# Minibinder variants against a YDG domain-containing protein

The target was a YDG domain-containing protein from Pseudomonadota.

Target sequence: MSGYTLSGADAGNYVVTQPTGLSATINKANLTVSDIAALDKTYDATTAASLTGNAAVAALGSDNVSVAGTGVGSFASKDAGAGKAVTVTGYTLSGADAGNYVVLQPTGLSATINKVNLAVSGIAALDKTYDATT

Starting minibinder: SEFQKLMEEFYDKLKKIMEELIKKGKVSKNDKEEFYEAAKENIKELLEEVYLKQGYNDEEAKAQVEQFMSDEKQMKALVEDLYNELQ

Here is the predicted structure of the unmutated complex.
Amino acid sequence: MSGYTLSGADAGNYVVTQPTGLSATINKANLTVSDIAALDKTYDATTAASLTGNAAVAALGSDNVSVAGTGVGSFASKDAGAGKAVTVTGYTLSGADAGNYVVLQPTGLSATINKVNLAVSGIAALDKTYDATT
Amino acid sequence: SEFQKLMEEFYDKLKKIMEELIKKGKVSKNDKEEFYEAAKENIKELLEEVYLKQGYNDEEAKAQVEQFMSDEKQMKALVEDLYNELQ
């Protein structure tokens, strides 16, 4: 029974009145960019990670906020491997209400760096198949 | 890009810290959980520096890194790369 909170339809029947003589600071809300994924690649000796998708944010209420800027993705290391973490920066917010928000870059992105296939040419491994020497 | 370079520097710094802790016997390279917890303790400050250099203020950088680190699967993936490299 503890932890009851005012929510839903009942919240609409009450008015919260701020006491006289108080002041408050309105802190910015966090707004996370979503709908972005990292693409797999073949090892290319770089940490660059390509991103795909249509970046989106879900602002509070009917606030005028949209995603701007260009996302930049990075692996932490260039080595081949599955499920490698990808870190993002570069997205920003635009719109009349954007100043009330702190943009957070998407997280939880991962991708695979595949090994590159190398063909060895001009060098033949000598098999011991029949050698006329002793 | 500048961000990719900063992330490479972040990883190199973290690697050097972990190598030193292993050398001093403060972290075993054979204990994966101990390695992860020690790396995690060092990631917050190093990654905040990346975002500060990207133009975030202190509170923004902290919020960004907190959200990044709250994804345990992503954190384990990041640290696993380093763990494997130092084997």

Every structure and outcome here reflects a computed view of the interface, not a laboratory measurement.

## 1. F3M/E8D/E60R/D81L

Versus the starting design, the first reference, F3M/E8D/E60R/D81L was predicted to bind far worse. In the reference, binder Phe3 lay against target Val72, Ser74, Thr87, Val88 and Thr89. Binder Glu8 hydrogen-bonded to target Thr47, Glu60 touched target Val102, and Asp81 formed a salt bridge with target Lys84. The variant could not be placed reliably, and no single substitution could be blamed.

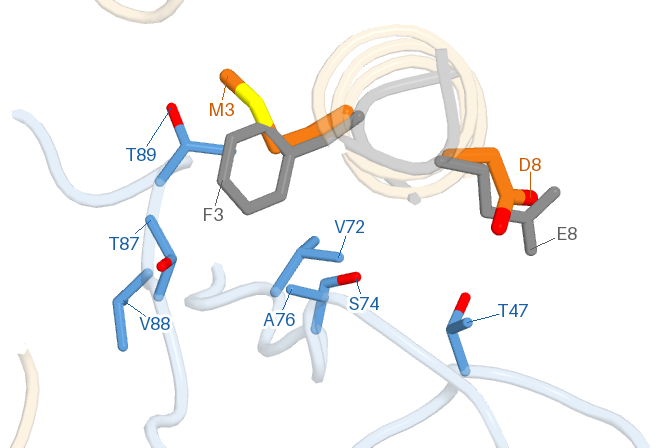
F3M and E8D overlaid on the reference pose near target Thr47, Val72, Ser74 and Thr87, with old side chains gray, new ones orange and target residues blue. The close-ups each come from a single predicted structure, whose polar contacts are dashed; the text follows the consensus of the predictions, so the two can differ.

## 2. Q4L/E34Q/M69A/D71S

The predicted effect of Q4L/E34Q/M69A/D71S on binding was an improvement. In helix 1, Leu4 kept the packing of Gln4 against target Ala48 and Ser74 but gave up its hydrogen bond to the target's Gly73 backbone. Binder Glu8 also lost hold of target Thr47. Positions 34 and 69 had no consistent contact, and 71 only grazed target Gly108, before and after. A nonpolar leucine may have suited the surface around Ala48, though its contribution was not isolated. This variant became the reference.

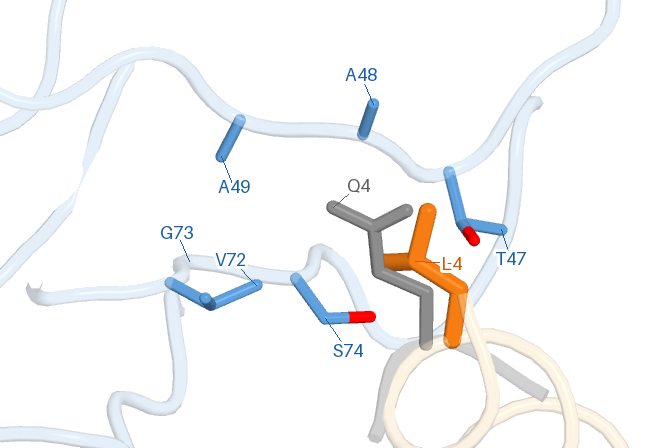
Q4L beside target Ala48, Gly73 and Ser74.

## 3. A77S

The modelled grip of the A77S variant on the target loosened. Binder Ala77, in helix 4, had rested against target Ala85, whereas serine hydrogen-bonded to the backbone of target Gly83 and Ala85. The new bonding may not have repaid the cost of stripping water from a hydroxyl group. The reference kept alanine.

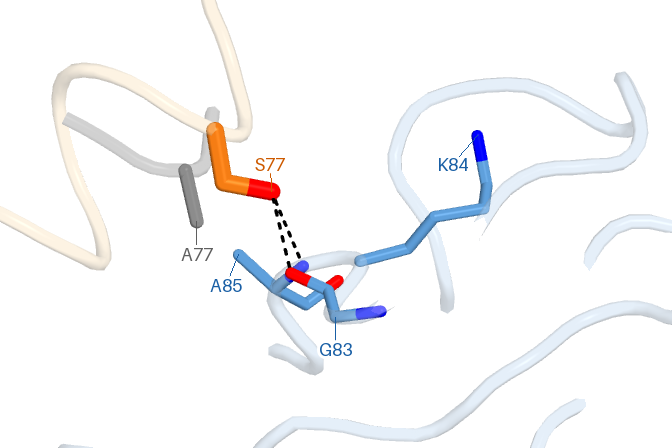
A77S beside target Gly83, Lys84 and Ala85.

## 4. Y11G

Y11G registered as an improvement on the reference in predicted binding. Binder Tyr11 had leaned on target Ala76 and Ser77, while glycine only brushed Ala76. Other binder residues gained contacts: Phe10 with target Ala76, Glu8 with target Thr47, and Glu85 with target Ser77 through a hydrogen bond. Removing the bulky ring may have let them settle against the target, despite glycine's usual cost to a helix. This variant became the reference.

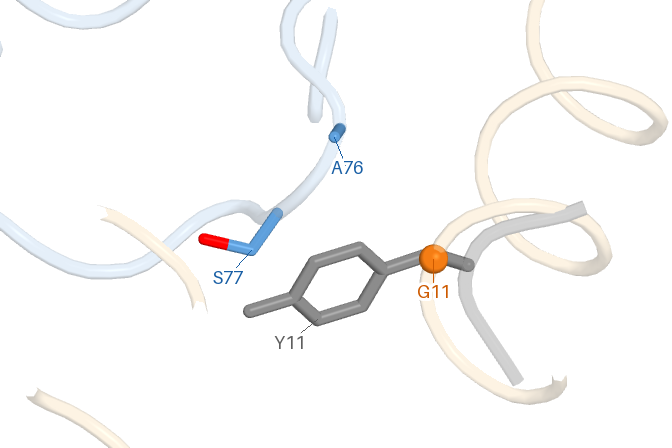
Y11G beside target Ala76 and Ser77.

## 5. F10D

Versus the reference, F10D was expected to bind far worse. Binder Phe10 had covered target Ala76, and with aspartate no dependable complex emerged. A short, charged side chain was probably a poor partner for alanine's methyl group, and it may also have disturbed the binder's own packing. Phe10 stayed.

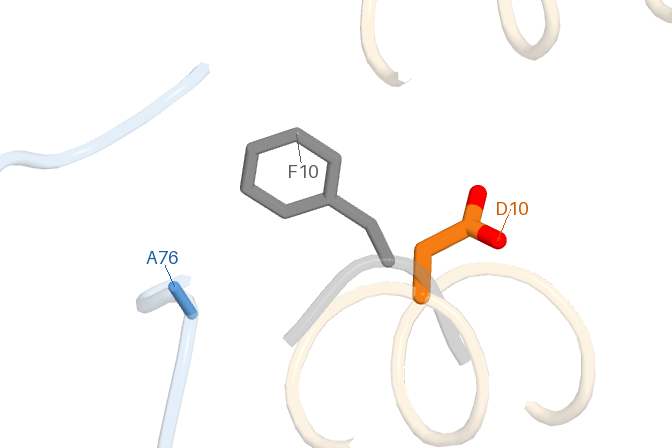
F10D overlaid on the reference pose near target Ala76.

## 6. M7L/F10L/A63V/Q64V

The computed effect of M7L/F10L/A63V/Q64V on binding was a large reduction. Binder Met7 had contacted target Ser74 and Thr87, Phe10 had met target Ala76, and Ala63 had skimmed target Asn30 and Leu104. Binder Gln64 had lain along target Leu104 and Gln105, bonding to the latter's backbone as a valine side chain cannot. The variant's position was too uncertain to separate these effects, and it was dropped.

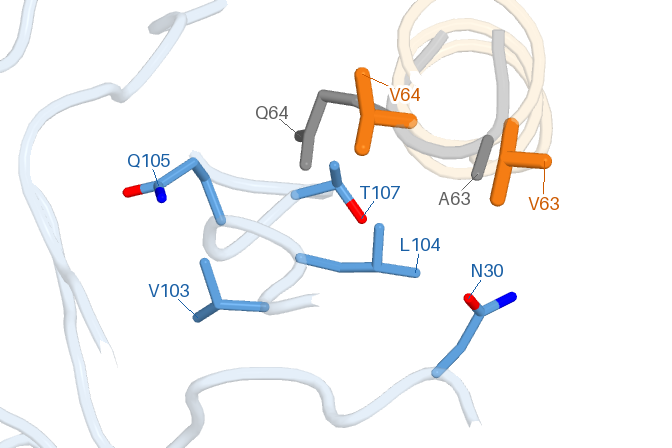
Q64V and A63V overlaid on the reference pose near target Asn30, Leu104 and Gln105.

## 7. E85D

The predicted grip of the E85D variant neither tightened nor loosened appreciably. Binder Glu85, near the end of helix 4, had hydrogen-bonded to target Ser77 and touched the like-charged target Asp79. The shorter aspartate lost both the bond and the packing while remaining near that negative charge, suggesting that these contacts were worth little on balance. The reference was unchanged.

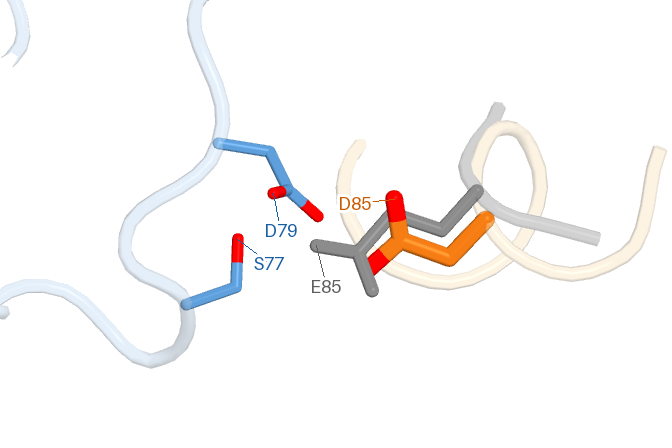
E85D beside target Ser77 and Asp79.

## 8. L4Q/Q64L/Q74T/E85N

L4Q/Q64L/Q74T/E85N marked a regression from the reference in predicted binding. Binder Gln4 regained its bond to the target's Gly73 backbone and added contacts with target Thr47 and Val72. Binder Leu64 still packed but lost the bond to the target's Gln105 backbone. Binder Thr74 bonded to the backbone of target Gly108 but no longer Leu109, and Asn85 lost target Ser77.

Elsewhere, binder Tyr56 gained a bond to target Thr89, while Phe3 left target Gly73 and Tyr51 left target Thr87 and Val88. The lost backbone bonds may have outweighed the gains, but no substitution was isolated and none was kept.

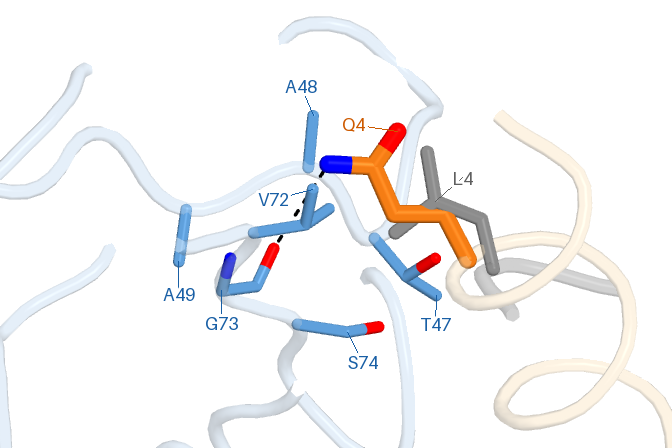
L4Q beside target Thr47, Ala48, Val72, Gly73 and Ser74.

## 9. Q54V/E60Q/F68I/Q74F

Versus the reference, Q54V/E60Q/F68I/Q74F was predicted to bind much more weakly. Binder Gln54 had hydrogen-bonded to target Thr89, and Gln74 to the backbone of target Gly108 and Leu109. Valine and phenylalanine side chains could supply neither interaction, a possible reason why no trustworthy arrangement was found. Binder Glu60 had met target Val102, and Phe68 target Thr87 and Thr107. The variant was set aside.

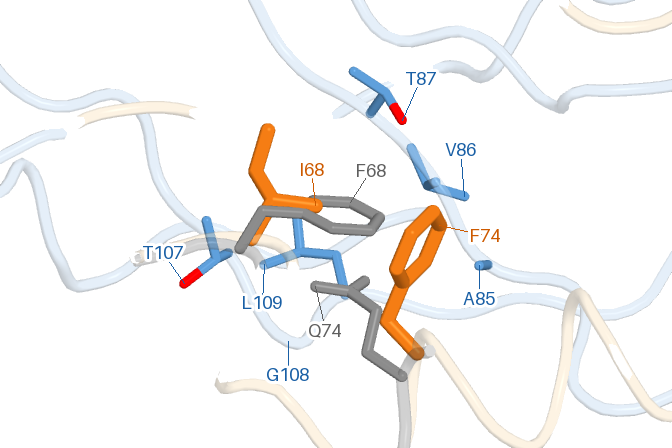
Q74F and F68I overlaid on the reference pose near target Thr87, Thr107, Gly108 and Leu109.

## 10. L4I/L47R/Q64M/F68W

The effect of L4I/L47R/Q64M/F68W on modelled binding was a steep reduction, and the binder's placement became uncertain. Isoleucine changed the branching at target Ala48 and Ser74, and arginine put a charge where binder Leu47 had grazed target Thr87. Methionine removed the amide that bonded to target Gln105, and tryptophan enlarged the ring facing target Thr87 and Thr107. Any of these could have contributed, and none was carried forward.

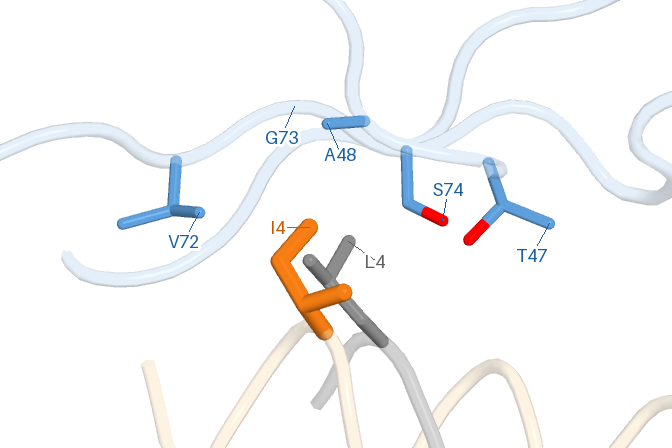
L4I beside target Ala48, Gly73 and Ser74.

## 11. F3M

The computed grip of the F3M variant loosened sharply. Binder Phe3 had spanned target Val72, Gly73 and Ser74 on one strand and Thr87, Val88 and Thr89 on another. Methionine reached only Val72 and Thr89. Binder Tyr51 shifted from target Thr87 to Thr89, while Gln54 and Glu85 lost their hydrogen bonds. A broad, flat ring apparently covered these strands as a flexible chain could not, and this substitution may have contributed to the result for variant 1. Phe3 was retained.

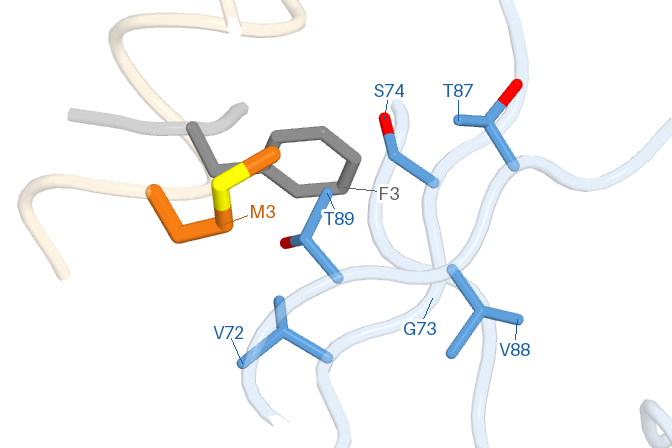
F3M beside target Val72, Gly73, Ser74, Thr87, Val88 and Thr89.

## 12. F68I

F68I showed essentially no change from the reference in predicted binding. In helix 3, isoleucine kept the contact with target Thr107 but gave up Thr87. Binder Lys73 gained a backbone bond and packing at target Gly108, and Ala77 met target Ala85. Meanwhile, Gln54 lost its bond to target Thr89, and Gln67 lost packing at target Thr32 and bonding at Gln105. These shifts seemed to cancel, and the reference kept Phe68.

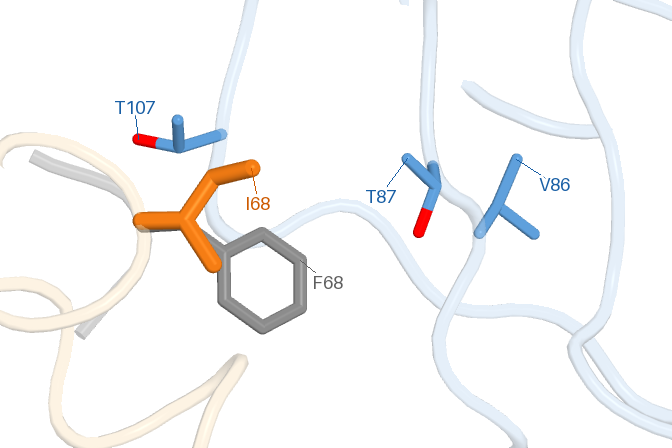
F68I beside target Val86, Thr87 and Thr107.

## 13. D81L

Versus the reference, D81L was computed to bind far worse. Binder Asp81, in helix 4, had paired with the positive charge of target Lys84 and hydrogen-bonded to target Ser77. Leucine still touched the lysine but made neither polar interaction, and binder Glu85 also let go of target Ser77 and Asp79. The carboxylate appeared to anchor this helix to the target loop, so Asp81 stayed.

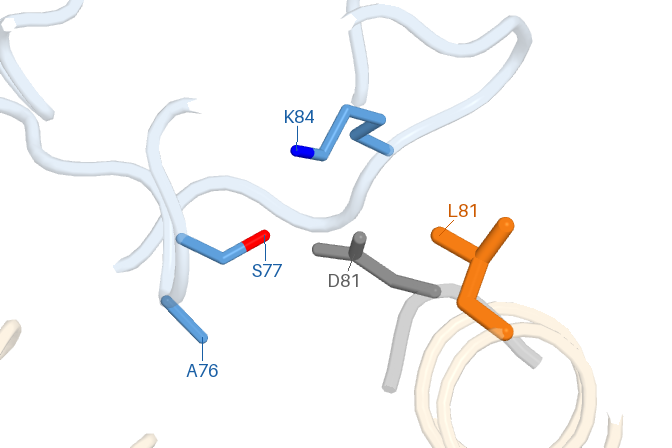
D81L beside target Ala76, Ser77 and Lys84.

## 14. S1Y/E8A/E60R/F68M

The predicted effect of S1Y/E8A/E60R/F68M on binding was a large reduction. Binder Tyr1 lost serine's faint contact with target Val72, and Ala8 left target Thr47, only grazing Ala76. Binder Arg60 still met target Val102, and Met68 still met target Thr87 and Thr107. Binder Ala77 gained packing on target Ala85, while Gln74 lost its bond to target Leu109 and Glu85 its packing on target Asp79. These modest changes did not clearly explain so large a drop. The variant was discarded.

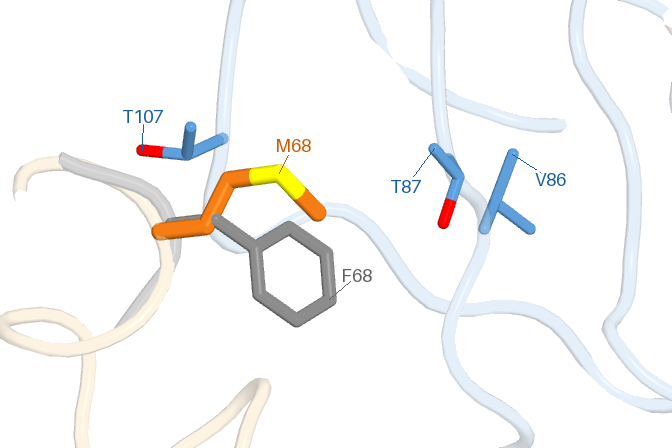
F68M beside target Val86, Thr87 and Thr107.

## 15. Q64Y

The expected grip of the Q64Y variant loosened greatly, with no reliable bound arrangement. Binder Gln64 had combined packing on target Leu104 and Gln105 with a hydrogen bond to the Gln105 backbone. Tyrosine probably could not reproduce that geometry. The valine, leucine and methionine variants had also lacked the amide and fared worse, although each carried other substitutions. Gln64 remained.

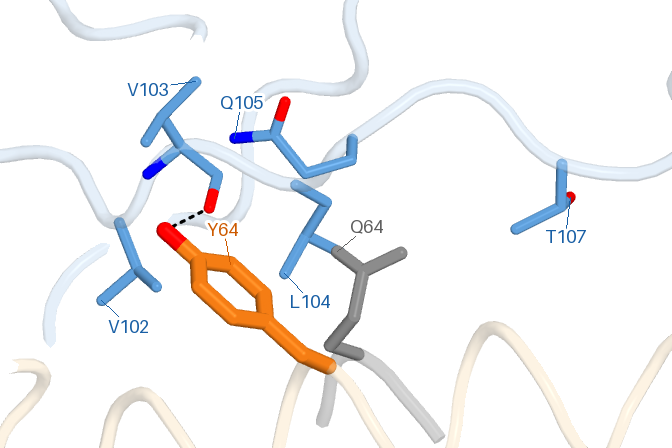
Q64Y beside target Val103, Leu104 and Gln105.

## 16. E8H

E8H was a regression from the reference in modelled binding. Binder Glu8 had rested on target Thr47, which histidine scarcely reached. Binder Asp81 and Glu85 also lost their bonds to target Ser77, and Glu85 its packing on target Asp79. Glutamate's reach may have helped seat the binder, consistent with the poorer multiple variants containing Asp8 or Ala8. Glu8 was kept.

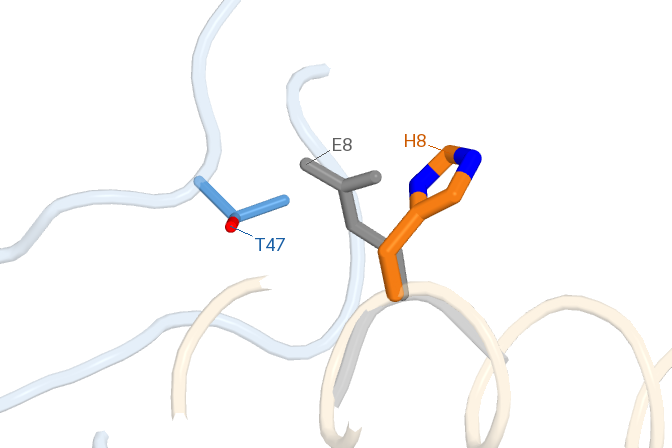
E8H beside target Thr47.

## 17. E60Q

Versus the reference, E60Q was predicted to bind about equally well. In helix 3, glutamine preserved the packing on target Val102 and added a hydrogen bond to the target's Val103 backbone, while binder Glu85 lost its packing on target Asp79. The negative charge at position 60 seemed dispensable, and the extra bond brought no evident net gain. The reference was unchanged.

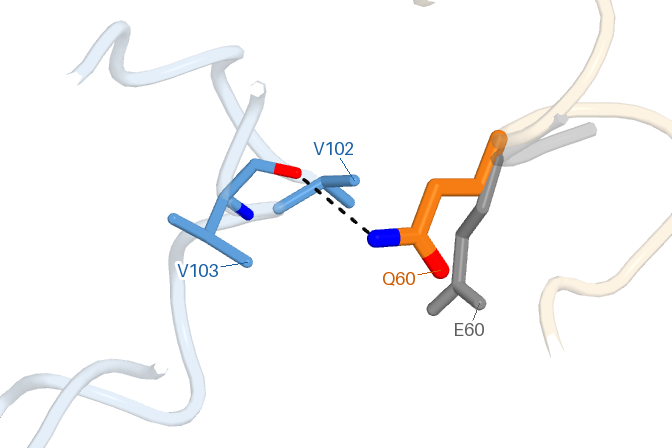
E60Q beside target Val102 and Val103.

## The best design and what the predictions favor

The best design was variant 4, carrying Q4L/Y11G/E34Q/M69A/D71S. It was predicted to bind far better than the starting design, with a confidently modelled interface.

Final sequence: SEFLKLMEEFGDKLKKIMEELIKKGKVSKNDKEQFYEAAKENIKELLEEVYLKQGYNDEEAKAQVEQFASSEKQMKALVEDLYNELQ

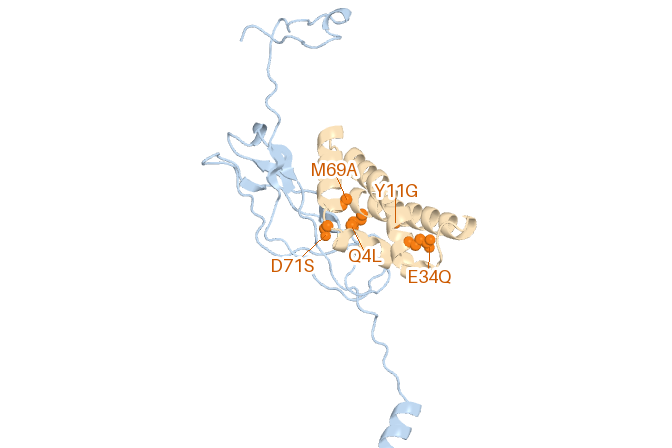
The whole final complex, with the target pale blue, the binder pale orange and side chains that differ from the start as orange spheres.

The predictions favored a broad aromatic ring at binder position 3 across the target's Val72 and Thr87 strands, and nonpolar cover at position 10 over target Ala76. They also favored a carboxylate at 81 facing target Lys84 and Ser77, and glutamine at 64 against the target's Gln105 backbone. Single substitutions at each of these positions brought large predicted losses. Glycine was preferred to tyrosine at 11, glutamate to histidine at 8, and alanine to serine at 77.

Binder Leu4 and Met7 supplied further packing, while Tyr51, Gln54, Tyr56, Gln67 and Gln74 supplied hydrogen bonds, though none was tested alone. There was latitude for glutamine at 60, isoleucine at 68 and aspartate at 85.

The changes to avoid, on these predictions, were trading the ring at 3 for a flexible chain, putting a negative charge at 10, restoring bulk at 11, and replacing the amide at 64 or the carboxylate at 81. An added hydrogen bond was not in itself enough to improve predicted binding.